Scientist: The site on the hydrogenase assembly chaperone HypC/HupF mixes greasy side chains with charged ones. How does a nanobody cover the first kind while satisfying the second?

The target is: MCVAVPAEVLEIKEGNIGLVDYGNLKQEVRLDLVDVKVGEYVLVHVGFAIQRLSREEGLETLEIFKQVYAALEE

The starting nanobody, numbered sequentially rather than by an antibody scheme, is: QVQLVESGGGLVQAGGSLRLSCAASESLSNFLLIGWFRQAPGPEREFVATIFWREGATYYRNSVKGRFTISRDNAKNTVYLQMNNMKPEDTAVYYCAAIPKDPPSPLDGYFYWGQGTQVTVSS

Predicted complex (target, then binder):
């Protein structure tokens, strides 16, 4: 089962390329399909950001993931 | 050479519906993604909707979610954009665009573009 983890947009580069951060992994992705600002979050598919989350939405989503993973470890 | 031909544009009243077609010169399975962008008078094309071929996953610009639907007809090598509850801000030239499958990296894929079709929503 694949669960999409939001990544924070750290930098927007030329050519609609963004550097995004999953916490312990940074990745360059294409931003052609979203309107996003630095500090907001994205969901990524096949190297493309396909959904924008506001910063508040991204942080909330990450907190949910943390709670789910903590429960599964028990 | 990939060729994409749009059709179905025209004039529609606010609240109305219109369906665009994009006929591809080859099988849709030859694309990583195919979809629609639009450009109003101004500097930039903006994303509208796409379908990623292998999974069939669809994604939409937030302002059109719930109003626009992208779909495909594999037998006809055609992708459709059904546009409902149209608004004056939807007025634009609509372009079909596609990226061929298997670029060396997703960062290396580039769009092939159709010629565009005018959509005008009267207020």
């Amino acid at each position: 089962m694949c669960v999409a983890v939001p990544a924070e947009v750290l930098e927007i580069k030329e050519g609609n390329i963004g550097l995004v951060d999953y916490g312990n992994l940074k990745q360059e992705v294409r931003l052609d399909l979203v309107d996003v600002k630095v500090g907001e979050y994205v969901l990524v598919h096949v190297g493309f950001a396909i959904q924008r989350l506001s910063r508040e939405e991204g942080l909330e989503t990450l907190e949910i993931f943390k709670q789910v993973y903590a429960a599964l470890e028990e | 050479q990939v060729q994409l031909v749009e059709s179905g544009g025209g004039l529609v009243q606010a609240g109305g519906s219109l369906r665009l077609s994009c006929a591809a010169s080859e099988s849709l399975s030859n694309f990583l993604l195919i979809g629609w962008f639009r450009q109003a008078p101004g500097p930039e094309r903006e994303f509208v909707a796409t379908i990623f071929w292998r999974e069939g996953a669809t994604y939409y610009r937030n302002s059109v979610k719930g109003r626009f639907t992208i779909s495909r007809d594999n037998a006809k090598n055609t992708v459709y954009l059904q546009m409902n509850n149209m608004k004056p801000e939807d007025t634009a030239v609509y372009y079909c665009a596609a990226i061929p499958k298997d670029p060396p990296s997703p960062l290396d894929g580039y769009f092939y573009w159709g010629q565009g079709t005018q959509v005008t929503v009267s207020s």

Colleague: We can take it one candidate at a time, bearing in mind that every structure and outcome here is computed, not measured. The starting nanobody has no reliable predicted pose.

Scientist: I'm tempted to drop E55→D, in CDR2, from the panel. Would that mean missing a better binder?

Colleague: Yes, keep it; it is predicted to bind better. A defined pose emerges, with D55 hydrogen-bonding to target H45. Both residues are acidic, so the shorter reach of aspartate probably matters. This becomes the current lead.

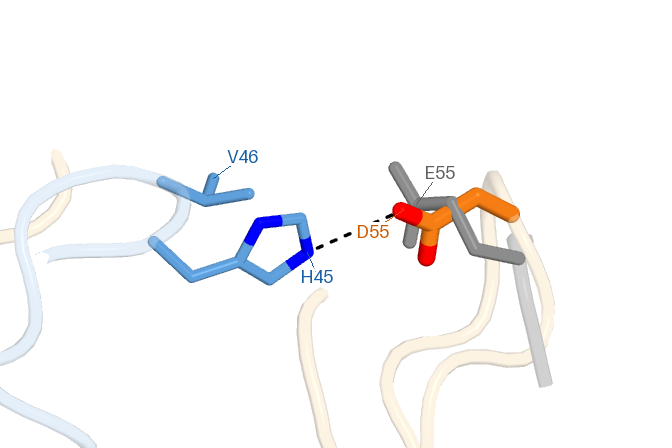
E55→D near target H45 and V46, with the old side chain gray, the new one orange and target residues blue. Throughout, dashed lines are the polar contacts of just the one model drawn; the discussion ignores those that don't recur across predictions.

Scientist: Would ordering L107→F, in CDR3, give me a better binder than I have now?

Colleague: No, a far worse one, by prediction. L107 rests against target E28 and V29, and with phenylalanine the model cannot place the nanobody convincingly. A rigid ring may not fit where leucine does.

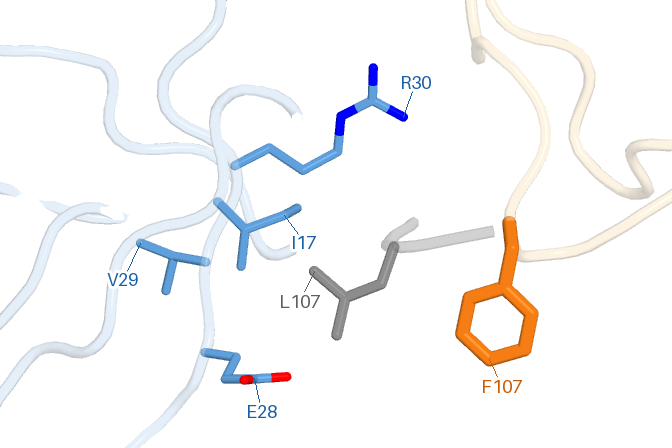
L107→F overlaid on the earlier pose, near target I17, E28, V29 and R30.

Scientist: Is binding diminished when CDR2's F52→I is combined with L107→F?

Colleague: Yes, greatly diminished in the prediction, with no dependable pose. Binder F52 normally lies against target L33, H45, V46, F48 and I50. But L107→F is damaging alone, so we learn little about the isoleucine.

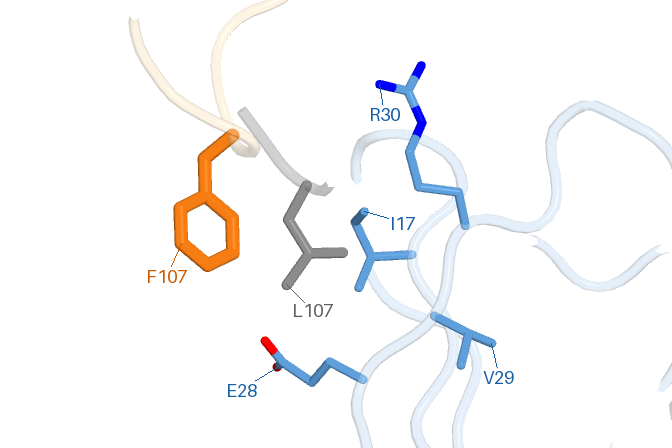
L107→F overlaid on the earlier pose, beside target I17, E28, V29 and R30.

Scientist: Could you estimate whether F52→L with G109→Y strengthens, weakens or preserves binding?

Colleague: Weakens it severely, by this estimate, and the pose becomes uncertain. Leucine removes the ring at 52, while tyrosine replaces a CDR3 glycine whose backbone hydrogen-bonds to target R30. Glycine allows backbone shapes that other residues resist, so either substitution could be responsible.

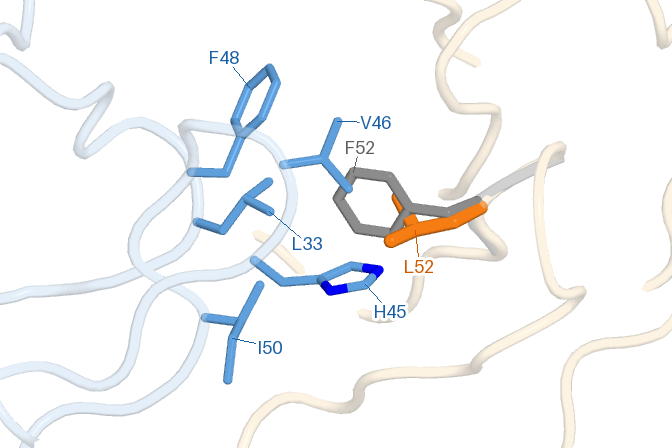
F52→L overlaid on the earlier pose, near target L33, H45, V46, F48 and I50.

Scientist: Would I miss a better binder by dropping Y59→R, in CDR2?

Colleague: No, drop it; predicted binding declines sharply. Y59 packs against target H45 and I50, and with arginine no clear pose remains. A flexible, charged chain is probably a poor replacement for that flat ring.

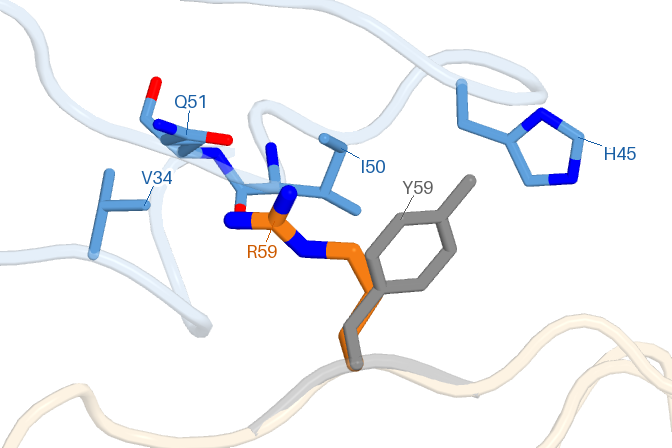
Y59→R overlaid on the earlier pose, near target V34, H45, I50 and Q51.

Scientist: Would ordering D55→L get me a better binder?

Colleague: No, a much worse one is expected, with no settled pose. Leucine's side chain cannot make the hydrogen bond to target H45. Together with the glutamate result, that suggests the position needs both polarity and the proper length.

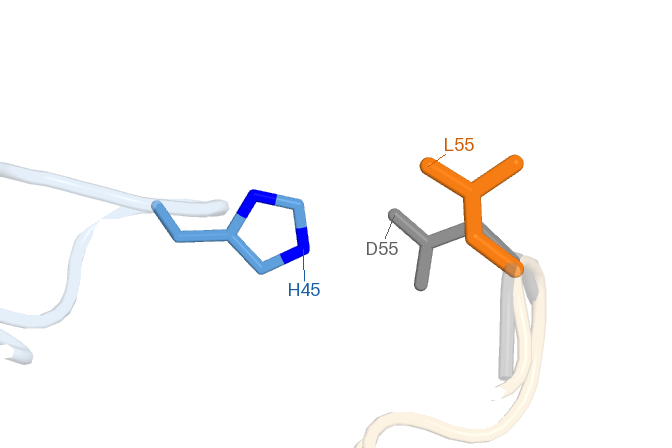
D55→L overlaid on the earlier pose, beside target H45.

Scientist: Is binding diminished by F111→W, in CDR3?

Colleague: No, it is enhanced in the model. F111 only packs against target D32. Tryptophan keeps that contact, hydrogen-bonds to D32 and reaches target L33. Its larger ring system carries an NH donor, which plausibly suits an acid next to a greasy residue. The current lead now has D55 and W111.

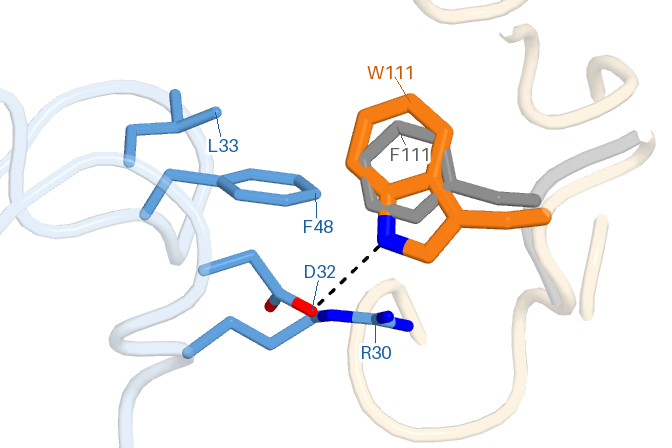
F111→W near target R30, D32, L33 and F48.

Scientist: What is your best estimate for F52→I with Y59→R?

Colleague: The pair weakens binding greatly, by this estimate, leaving no trustworthy pose. It removes two rings, F52 from target H45, V46 and F48, and Y59 from target H45 and I50. Y59→R already does such harm alone, so the isoleucine's share is again unclear.

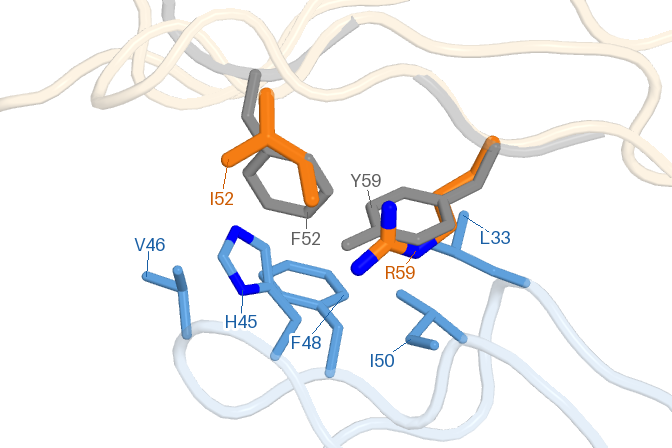
F52→I and Y59→R overlaid on the earlier pose, near target L33, H45, V46, F48 and I50.

Scientist: Suppose I drop W53→I, in CDR2. Am I missing a better binder?

Colleague: Yes, keep it; predicted binding improves. Neither residue touches the target consistently, so the contacts don't explain the gain. I53 joins the current lead.

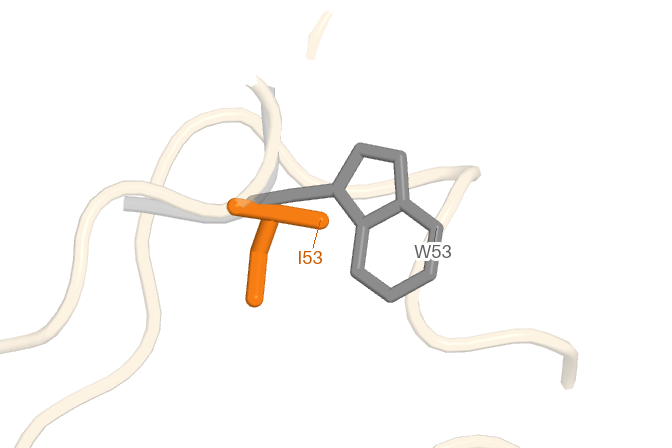
W53→I, with no target residue close enough to draw.

Scientist: Would ordering L33→W, in the binder's CDR1, give me a better binder?

Colleague: No, the prediction is far worse. Binder L33 packs against target F48. Tryptophan keeps that contact and adds target L33, which binder T50 now meets too, but binder F52 loses target F48 and I50. The extra bulk seems to disturb a more valuable neighbor.

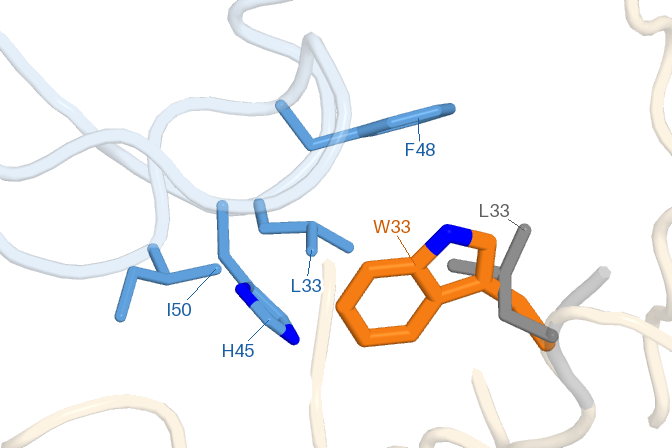
Binder L33→W near target L33, H45, F48 and I50.

Scientist: Is binding diminished with L33→F at the same binder position?

Colleague: Yes, predicted binding falls steeply. Where leucine sits against target F48, phenylalanine yields no credible pose. Even this smaller ring may be too much for the space.

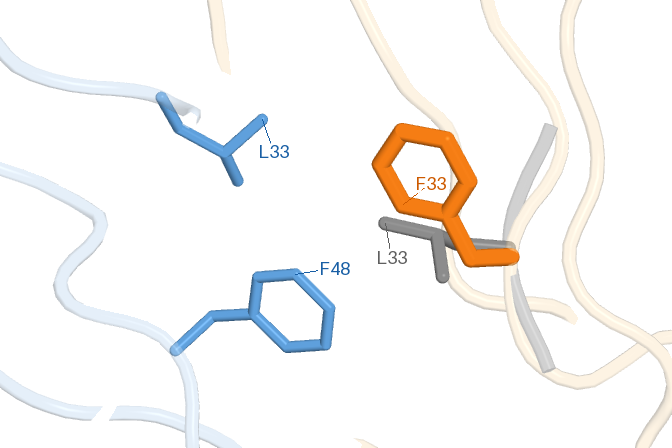
Binder L33→F near target L33 and F48.

Scientist: Do you estimate that F52→V strengthens, weakens or preserves binding?

Colleague: Weakens it drastically, by this estimate, and the pose is no longer defined. This time position 52 changes alone. Valine is hydrophobic, but probably too small to span target H45, V46, F48 and I50 as phenylalanine does.

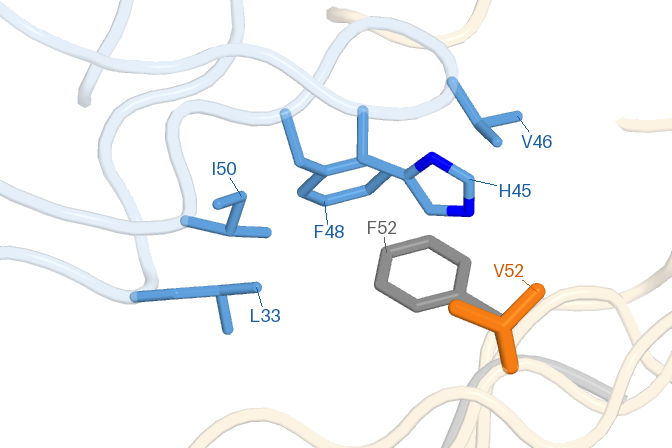
F52→V overlaid on the earlier pose, near target L33, H45, V46, F48 and I50.

Scientist: I'm tempted to drop the CDR3 pair K101→D and P103→V. Would I miss a better binder?

Colleague: Yes, keep the pair; it binds better in the prediction. Neither position holds a lasting target contact, before or after. Altered charge or loop flexibility might contribute, but the contacts give no explanation and neither substitution can take the credit alone. Both enter the current lead.

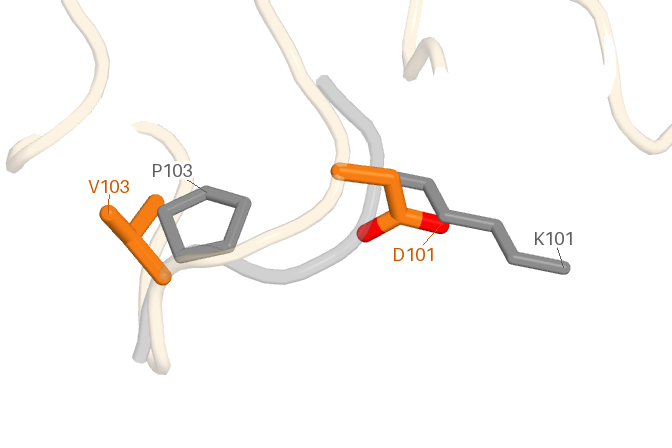
K101→D and P103→V, with no target residue close enough to draw.

Scientist: Would ordering T50→E, in CDR2, improve on what I have?

Colleague: No, it is modelled as a worse binder. Threonine and glutamate both just graze target L33, so the contacts don't account for it. A charge beside that greasy side chain may be unwelcome.

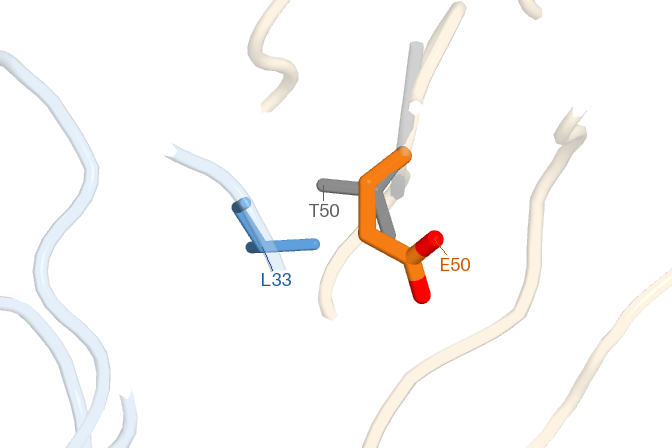
T50→E beside target L33.

Scientist: Is binding diminished in the binder's L33→Y variant?

Colleague: Yes, heavily, according to the model. Tyrosine still meets target F48, and binder L107 gains target R30. However, binder L32 loses target F48, and binder F52 loses target F48 and I50. All three aromatic replacements fare badly, which suggests crowding.

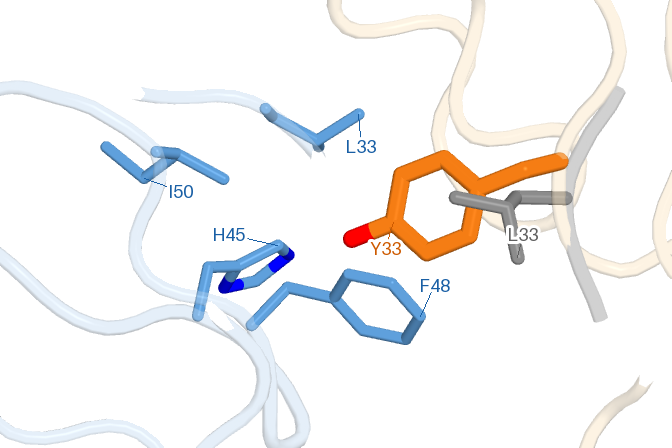
Binder L33→Y near target L33, H45, F48 and I50.

Scientist: And your best estimate for F52→W?

Colleague: It weakens predicted binding, though less than valine does. Tryptophan retains phenylalanine's partners and adds target L33, while binder P106 gains target G47. Yet binder L32 loses target F48, and binder W111 stops packing against target D32. The larger ring appears to win contacts at its neighbors' expense.

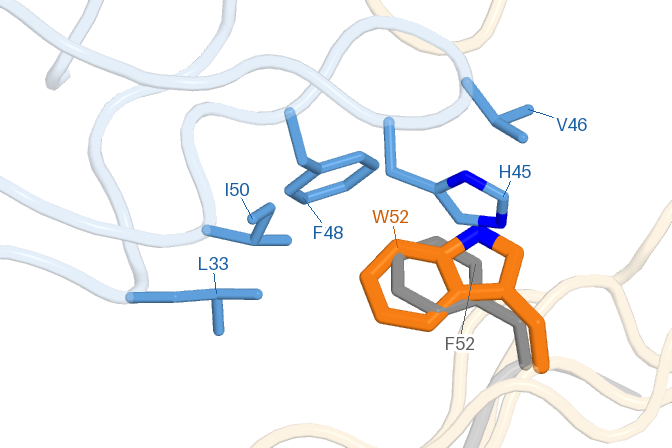
F52→W near target L33, H45, V46, F48 and I50.

Scientist: If I drop I53→Y with W111→F, do I miss a better binder?

Colleague: No, drop it; computed binding declines. Position 53 has no persistent target contact either way. F111 still packs against target D32, but the hydrogen bond and the contact with target L33 disappear. That fits the earlier gain from tryptophan, although the tyrosine may contribute too.

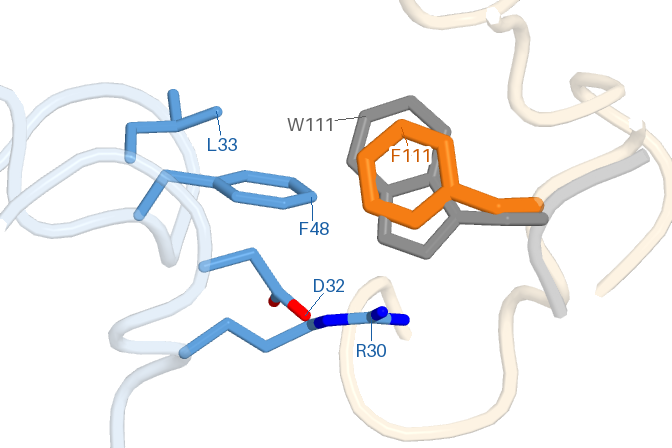
W111→F near target R30, D32, L33 and F48.

Scientist: Which design comes out best overall?

Colleague: The current lead, carrying W53→I, E55→D, K101→D, P103→V and F111→W. It is predicted to bind far better than the start, with a confidently modelled interface.

Its sequence is: QVQLVESGGGLVQAGGSLRLSCAASESLSNFLLIGWFRQAPGPEREFVATIFIRDGATYYRNSVKGRFTISRDNAKNTVYLQMNNMKPEDTAVYYCAAIPDDVPSPLDGYWYWGQGTQVTVSS

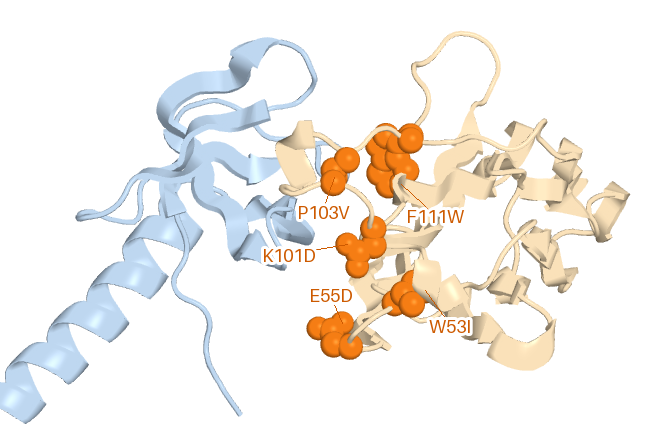
The final complex, with the target pale blue, the binder pale orange and the side chains that differ from the start as orange spheres.

Scientist: So what does this target want from a binder?

Colleague: The predictions favor closely fitted hydrophobic packing with a few well-placed hydrogen bonds. Binder F52 covers target H45, V46, F48 and I50, and Y59 adds a second ring against target H45 and I50. The binder's aliphatic L32, L33 and I99 gather around target F48, its framework F47 meets target L33, and its L107 lies against target E28 and V29.

For the polar groups, the predictions favor a short acid at binder 55 for target H45 and tryptophan at binder 111 for target D32, with the backbone of binder P106 and G109 bonding to target R30. They also favor I53 and the D101/V103 pair, for reasons the contacts don't reveal.

They argue against rings at binder 33, phenylalanine at 107, valine or tryptophan at 52, arginine at 59, and glutamate at 50. At 55, avoid leucine or the longer acid. A bigger side chain that gains a contact can still lower predicted binding, so check what its neighbors lose.